The target was bacterial holo-[acyl-carrier-protein] synthase.

Target sequence: MIGIDIVNNKRIERAINKYKSKFLEKIYTKSEIEYCLSKKSYIECLSARFAAKEACIKAIYQHCFIKLKMKQIEIIGKKDEGVTVKIYSKDLDLSSLEIMVSISHEKDCSVAIALITKNN

Starting nanobody, numbered sequentially along the chain: QVQLVETGGGLVQAGGSLRLSCAASGNISSIDIMGWFRQAPGKQRELVAAIFDSTFTLYADSVKGRFTISRDNTKGSVYLQMNSLKPEDTAVYYCAAFEFLGSSPGNRYWGRGTQVTVSS

Predicted complex (target, then binder):
């Protein structure tokens, strides 16, 4: 199953302004926030992770009918453009699934696609 | 613009303590996150600790349990209490401020840095 999401950077900016630390605590793991604050373009980093998490949620729901929360999905960057997805759920059997995520940026937006396949 | 001035660096023996202070001035009403980065010779600048409002903090794994970040009531000053210092903590420490709201969203301000040297 496939999930896709697009996030405008201004949505993240407004959410932080309105909800302060509660937005960050609800959406991101501390490791994700630490990683993004280390980047020059930290708002783009947060937007990309937001889009990736939403894409994963959509794909997982279509596949398993399990609705995950944003913080249950951790996006971990790799040096070769790849990202790794870590999922925190006792209801989802990860041993039978492969989750792949791709992220792209344009100026003020981030787009992410998530693909879920069964391991055979 | 925002100006950041660090104080409290110096030379200390391993196992010792230091307290860093950072005073922010200028147009600070748009600063949502403050923190500390460090850069050792030949290494990349890395995040050490960050504080959003008074309730949300995060730390690099290498300093958890040893360092404590705090912020005063005015939000114009941030502090780093560094305990159980190791030679590996030797670096220039930089105060950072992150702007999410205002005329330049995504701006990050730096202080000039303060040297911390931990002798073995």
């Amino acid at each position: 199953m496939i999930g896709i999401d697009i996030v405008n950077n201004k949505r993240i900016e407004r959410a932080i302004n309105k909800y302060k630390s509660k937005f960050l605590e609800k959406i991101y793991t501390k490791s994700e926030i630490e990683y993004c604050l280390s980047k020059k373009s930290y708002i783009e980093c947060l937007s990309a992770r937001f889009a990736a998490k939403e894409a994963c949620i959509k794909a997982i729901y279509q596949h398993c009918f399990i609705k995950l929360k944003m913080k249950q999905i951790e996006i971990i960057g790799k040096k070769d453009e790849g990202v790794t997805v870590k999922i925190y759920s006792k209801d989802l059997d990860l041993s039978s699934l492969e989750i792949m995520v791709s992220i792209s940026h344009e100026k003020d937006c981030s787009v992410a696609i998530a693909l879920i396949t069964k391991n055979n | 613009q925002v100006q950041l001035v660090e104080t409290g660096g110096g030379l200390v023996q391993a196992g010792g303590s230091l307290r860093l202070s950072c005073a922010a001035s200028g147009n600070i009403s748009s600063i949502d996150i403050m923190g500390w980065f460090r850069q050792a010779p030949g290494k990349q600048r890395e995040l050490v600790a960050a504080i959003f409002d008074s309730t949300f903090t995060l730390y690099a794994d290498s300093v958890k349990g040893r360092f404590t970040i705090s912020r005063d009531n005015t939000k114009g000053s941030v502090y780093l209490q560094m305990n159980s210092l190791k030679p590996e903590d030797t670096a220039v420490y930089y105060c950072a401020a992150f702007e999410f709201l205002g005329s330049s969203p995504g701006n990050r301000y730096w202080g000039r840095g303060t040297q911390v040297t931990v002798s073995s």

All structures and outcomes described here were predicted computationally, and none was tested by experiment.

## Variant 1: F52H+R108T

Binding under F52H+R108T was predicted to be severely impaired, and the starting design remained the current lead. In CDR2, F52 had rested against target S21 and L24, while R108 in CDR3 had hydrogen-bonded to the target backbone at L37 and K39. The variant could not be placed reliably; histidine's polarity or threonine's short reach may have been responsible.

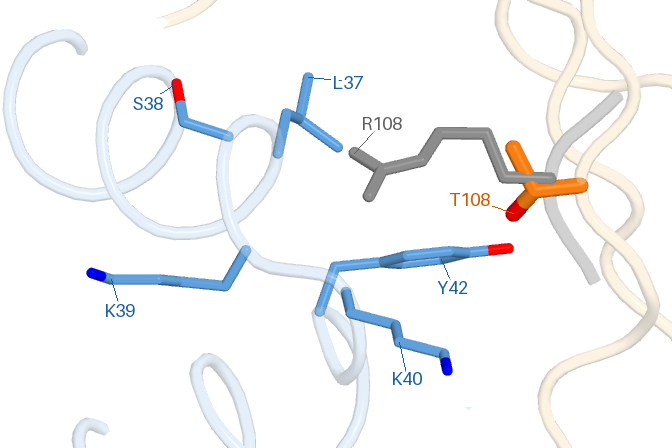
R108T is overlaid on the earlier pose near target L37 and K39, with the old side chain gray, the new one orange and target residues blue. Dashes in these pictures mark polar contacts in a single prediction; the description keeps to bonds found in a majority of the models.

## Variant 2: F52Y+N107P

When it came to F52Y+N107P, predicted binding became much worse. Tyrosine added a hydroxyl to the ring facing target L24, and proline removed the backbone NH at CDR3 position 107, whose main chain had bonded to target Y42. No dependable pose emerged to separate these effects.

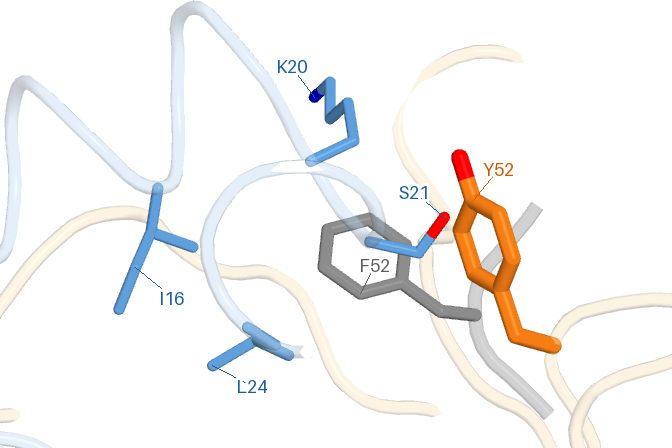
F52Y is shown beside target S21 and L24.

## Variant 3: F98G+N107R

In the F98G+N107R variant, the binder's modelled hold was far weaker. CDR3 residue F98 had lain against target L37 and Y42, whereas glycine made no lasting contact. R107 only grazed Y42, and F100 lost target L46. Removing the ring probably left the loop poorly supported.

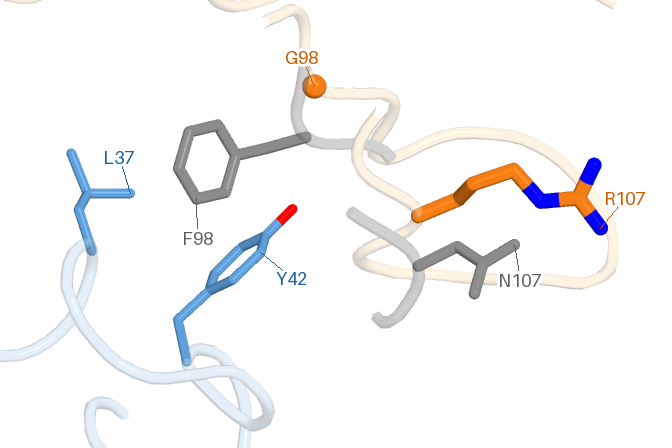
F98G+N107R is shown with target L37 and Y42.

## Variant 4: L58G+F100Y

The computed verdict on L58G+F100Y was much poorer binding, with no convincing pose. Glycine removed the CDR2 side chain that had covered target I33 and E34. Tyrosine added a polar group where F100, in CDR3, had met the largely hydrophobic cluster of target I16, Y42, I43 and L46. Either could have been costly.

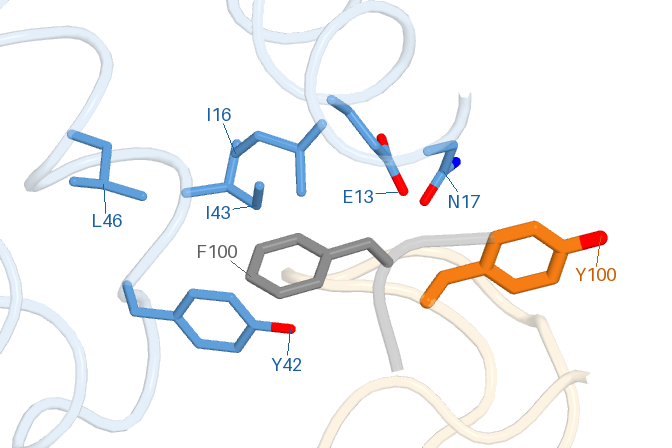
F100Y is shown among target I16, Y42, I43 and L46.

## Variant 5: F98L+G106S

Binding under F98L+G106S was predicted to deteriorate sharply, and the complex was left unresolved. Leucine offered target L37 and Y42 less surface than phenylalanine had. Serine may also have restricted CDR3 at G106, whose backbone had bonded to Y42.

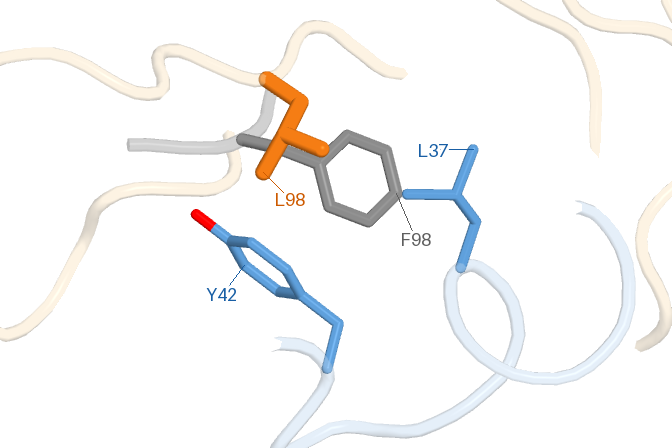
F98L is shown beside target L37 and Y42.

## Variant 6: F52Q+D53S

With F52Q+D53S, predicted binding fell steeply. Glutamine put a polar amide where F52 had met target L24, and serine shortened the neighbouring CDR2 residue that had hydrogen-bonded to target S21. The pose was too uncertain to show which mattered.

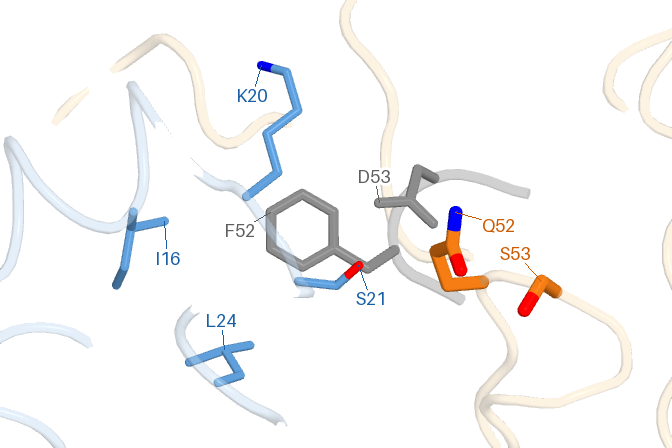
F52Q+D53S is shown near target S21 and L24.

## Variant 7: F56P+F100A

In the F56P+F100A variant, the expected hold was far weaker, and no credible arrangement was found. In CDR2, F56 had spanned target S21, E25, K30 and I33, while F100 had occupied the cluster around target I43. Losing both rings presumably removed much of the buried surface.

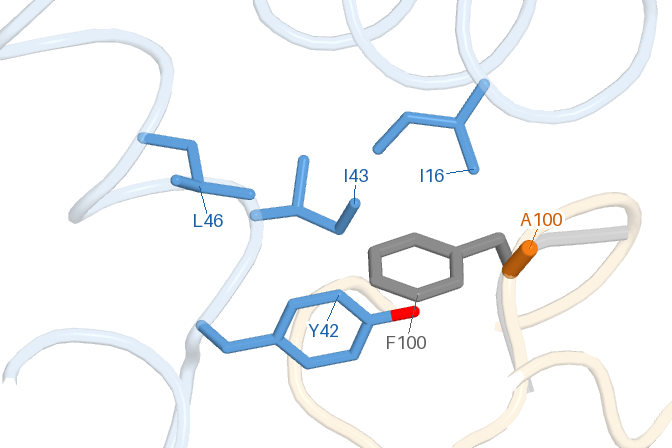
F100A is shown with target I16, Y42, I43 and L46.

## Variant 8: G106S+R108N

The verdict on G106S+R108N was a large predicted loss of binding, without a trustworthy pose. Asparagine was probably too short to reproduce the bonds from R108 to target L37 and K39, although serine could also have disturbed the backbone bond to target Y42.

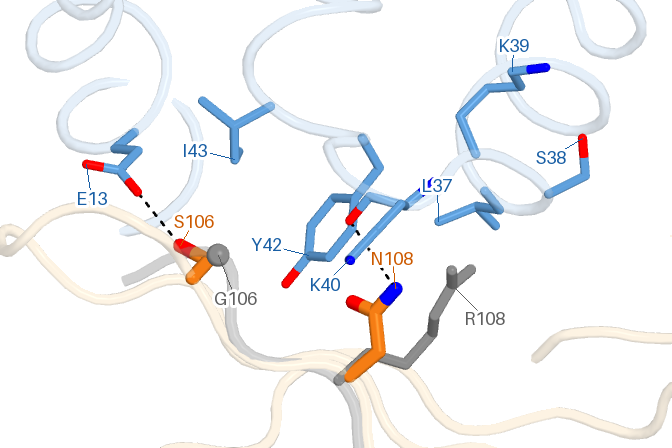
G106S+R108N is shown near target L37, K39 and Y42.

## Variant 9: F98W+N107R

Binding under F98W+N107R was predicted to improve, and this variant became the current lead. W98 retained the contacts with target L37 and Y42 and added a hydrogen bond to the L37 backbone, which the indole NH can supply and phenylalanine's ring cannot. R107 kept the main-chain bond to Y42. Since N107R had also accompanied F98G, the contrast between those variants arose at position 98, although arginine's own contribution remained unknown.

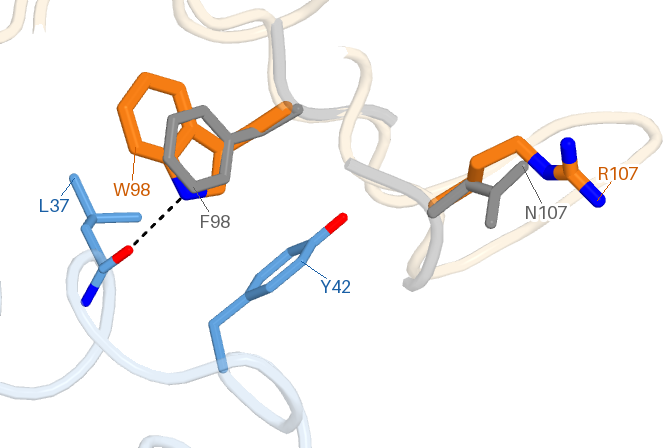
F98W+N107R is shown against target L37 and Y42.

## Variant 10: W98P+R108K

When it came to W98P+R108K, modelled binding became far worse, and the binder found no definite position. Proline gave up the indole's surface and its bond to target L37. Lysine preserved the charge at 108, but lacked the branched guanidinium group suited to bridging target L37 and K39.

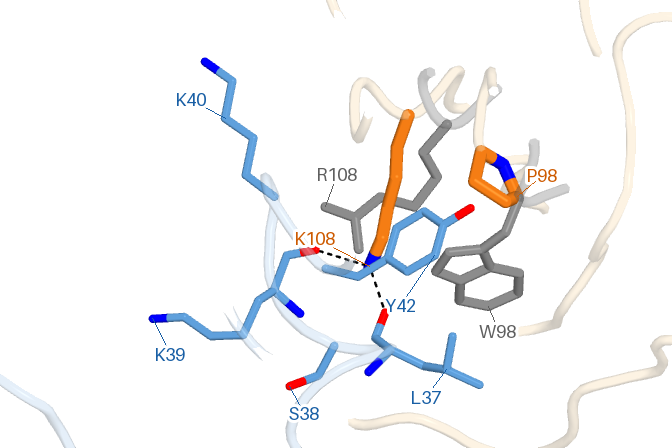
W98P+R108K is shown near target L37, K39 and Y42.

## Variant 11: F100N+L101F

In the F100N+L101F variant, the predicted hold was much weaker. N100 left the hydrophobic cluster and only brushed target Y42. F101 moved from target E13 and N17 to I16, L37, Y42 and L46, apparently filling the vacancy. The pose shifted, however, and the hydrogen bonds from W98 to L37 and from E99 to Y42 were lost.

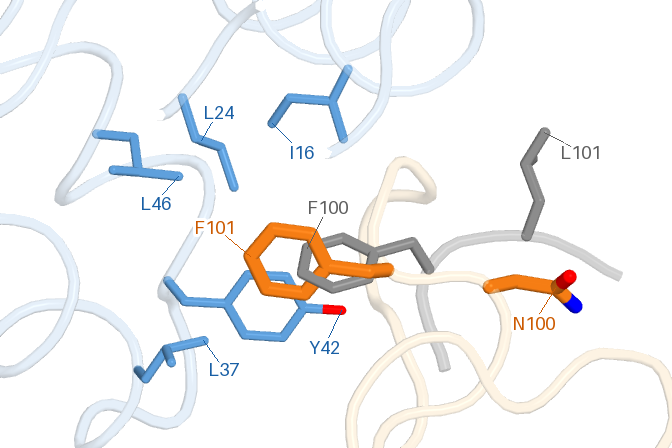
F100N+L101F is shown near target I16, Y42 and L46, with the old binder overlaid on the new pose.

## Variant 12: T55I+Y59F

The computed verdict on T55I+Y59F was essentially steady binding, and the current lead was retained. These CDR2 positions had only skimmed target S21 and E34, respectively. I55 made no persistent contact and F59 stayed marginal, which suggested that neither hydroxyl had contributed much.

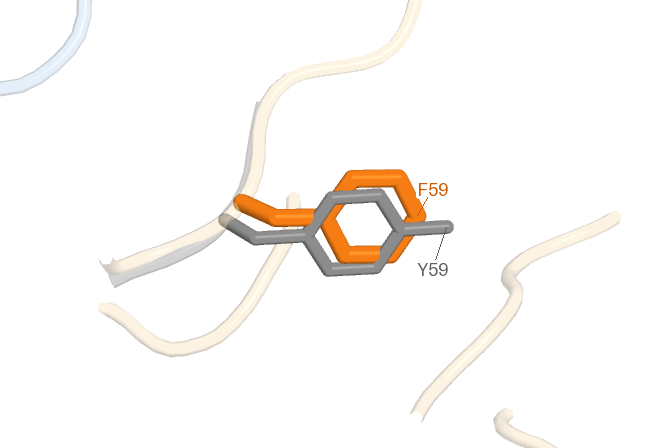
Y59F is shown with no target residue close enough to be drawn.

## Variant 13: D53Y+R107G

Binding under D53Y+R107G was predicted to be greatly impaired, leaving the pose undetermined. A bulky ring replaced the carboxylate that had hydrogen-bonded to target S21, and glycine may have loosened the backbone that bonded to target Y42.

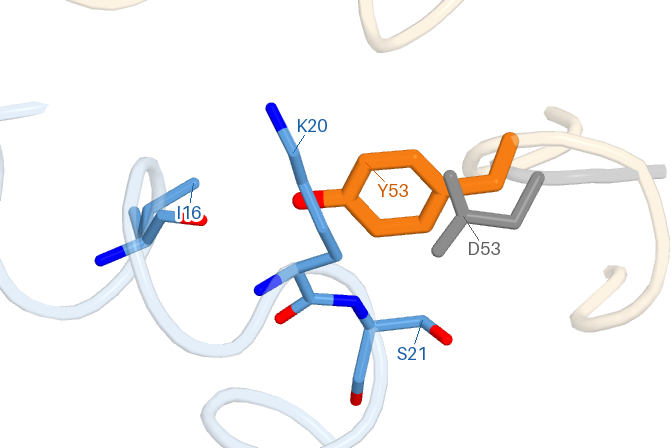
D53Y is overlaid on the earlier pose near target K20 and S21.

## Variant 14: T57I+F100I

With T57I+F100I, predicted binding got worse. In CDR2, I57 lost threonine's backbone bond to target K30. I100 touched target E13 and I16 but no longer reached Y42, I43 or L46, and the bond from R107 to Y42 disappeared. Hydrophobicity alone thus seemed insufficient at 100, although T57I may have shared the cost.

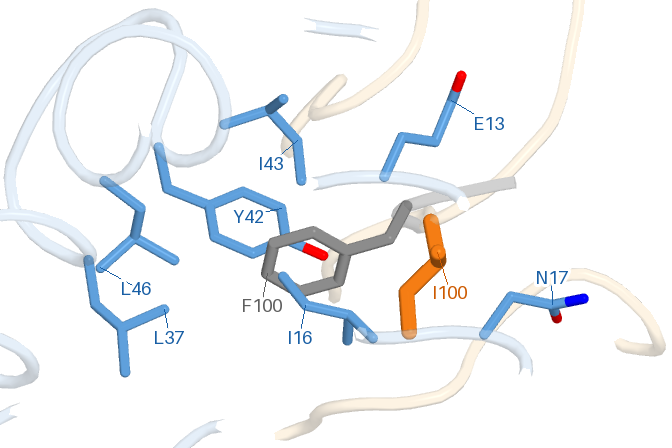
F100I is shown with target E13, I16, Y42, I43 and L46.

## Variant 15: D53R+E99Y

In the D53R+E99Y variant, the modelled hold was far weaker. Neither new residue kept a stable contact, so the bonds from D53 to target S21 and from the CDR3 backbone at E99 to target Y42 were lost. F100 also withdrew from target I43 and L46. Arginine may have been unwelcome beside the positively charged target K20.

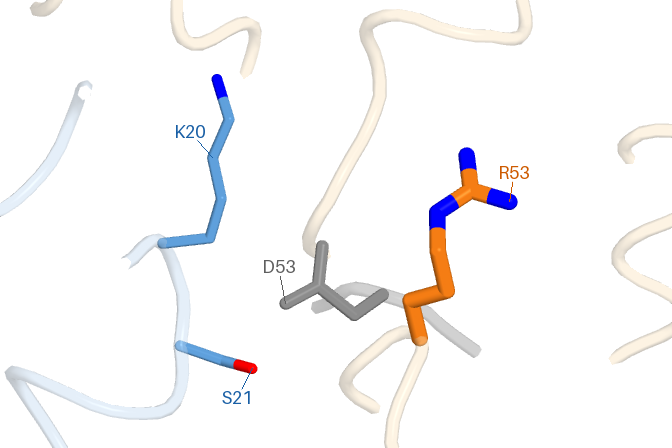
D53R is shown near target K20 and S21.

## Variant 16: L58F+R108H

The verdict on L58F+R108H was much worse predicted binding. F58 met target E34 instead of K30 and I33. H108 lay against target K40 and Y42 without arginine's bonds to L37 and K39, suggesting that ring contacts were a poor substitute for those interactions.

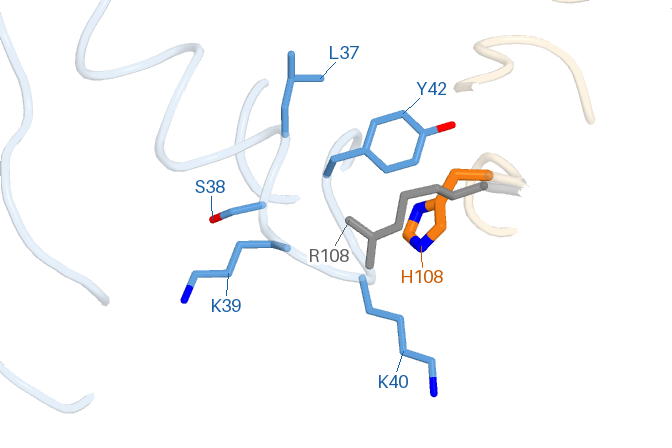
R108H is shown with target L37, K39, K40 and Y42.

## Variant 17: D32N+F52M

Binding under D32N+F52M was predicted to improve, and both replacements joined F98W+N107R in the current lead. In CDR1, N32 exchanged a salt bridge with target K20 for a hydrogen bond to N17. M52 kept contact with target K20, S21 and L24 while giving up I16, and L101 gained a backbone bond to target E13. Methionine, flexible and nonpolar, may have suited this surface better than histidine, tyrosine or glutamine, but neither replacement could be credited alone.

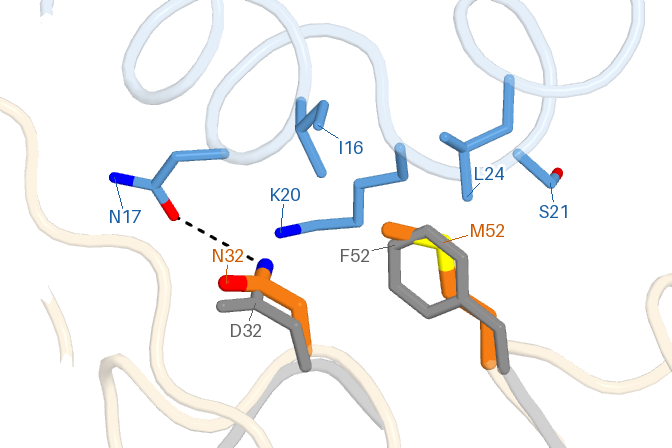
D32N+F52M is shown with target N17, K20, S21 and L24.

## Variant 18: L58N+W98I

When it came to L58N+W98I, expected binding became far worse. N58 traded contacts with target I33 and E34 for a bond to the K30 backbone, while I98 kept target Y42 but lost L37. Binder D61 also approached the like-charged E34. The new hydrogen bond apparently could not offset these changes.

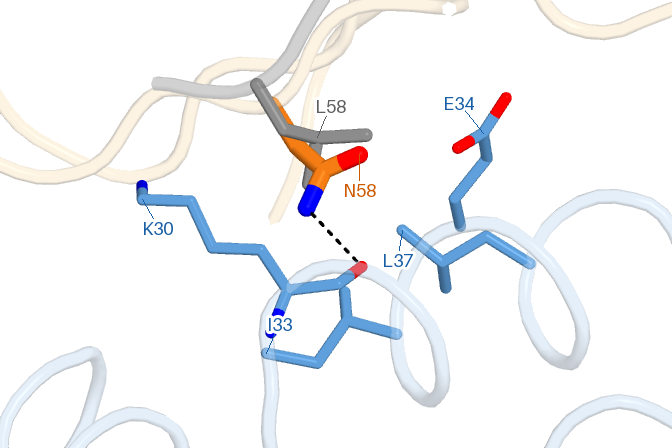
L58N is shown near target K30, I33 and E34.

## Variant 19: N32G+S103N

In the N32G+S103N variant, the predicted hold was about the same, and the current lead stood. G32 lost the bond to target N17, while CDR3 position 103 remained at the fringe of target K10. New backbone bonds from F100 to N17 and from G102 to target R14 may have compensated.

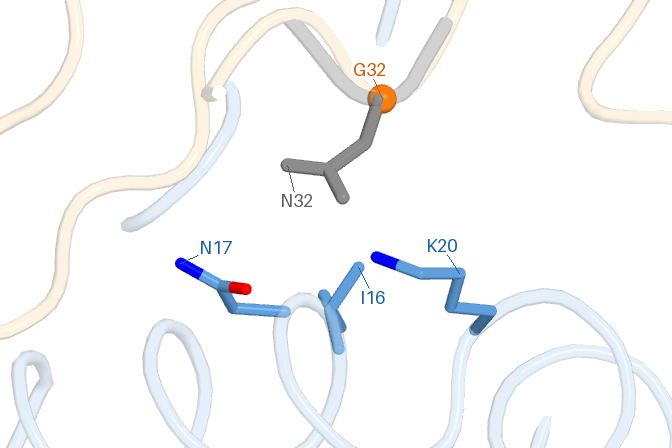
N32G is shown near target I16, N17 and K20.

## What the predictions favored

The best design, variant 17, carried D32N+F52M+F98W+N107R. Its predicted binding was far better than that of the starting nanobody, and its interface was modelled with confidence.

Final sequence: QVQLVETGGGLVQAGGSLRLSCAASGNISSINIMGWFRQAPGKQRELVAAIMDSTFTLYADSVKGRFTISRDNTKGSVYLQMNSLKPEDTAVYYCAAWEFLGSSPGRRYWGRGTQVTVSS

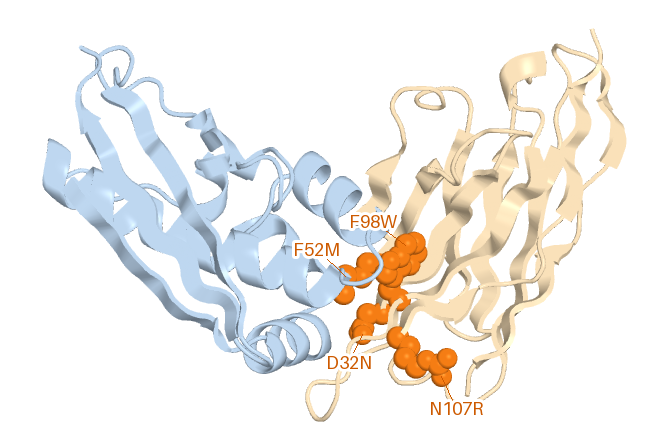
The final complex is shown with the target pale blue, the binder pale orange and the side chains that differ from the start as orange spheres.

Because the replacements came in pairs, most preferences were inferences. On the mainly helical site, the predictions favored a large aromatic residue at binder position 98, best of all tryptophan, which covered target L37 and Y42 and bonded to the L37 backbone. They also favored phenylalanine at 100 for target I16, Y42, I43 and L46, and arginine at 108 for the backbone of L37 and K39. The CDR3 main chain needed to stay within bonding reach of target Y42 and E13.

In CDR2, the favored pattern was a nonpolar side chain at 52 against target L24, aspartate at 53 for S21, threonine at 57 beside K30, and F56 and L58 over I33. Binder positions 32, 55, 59 and 103 appeared more tolerant. The predictions argued against smaller side chains at 98, polar groups at 52 or 58, bulky residues at 53, proline at the contact positions tried, and giving up F100 or R108.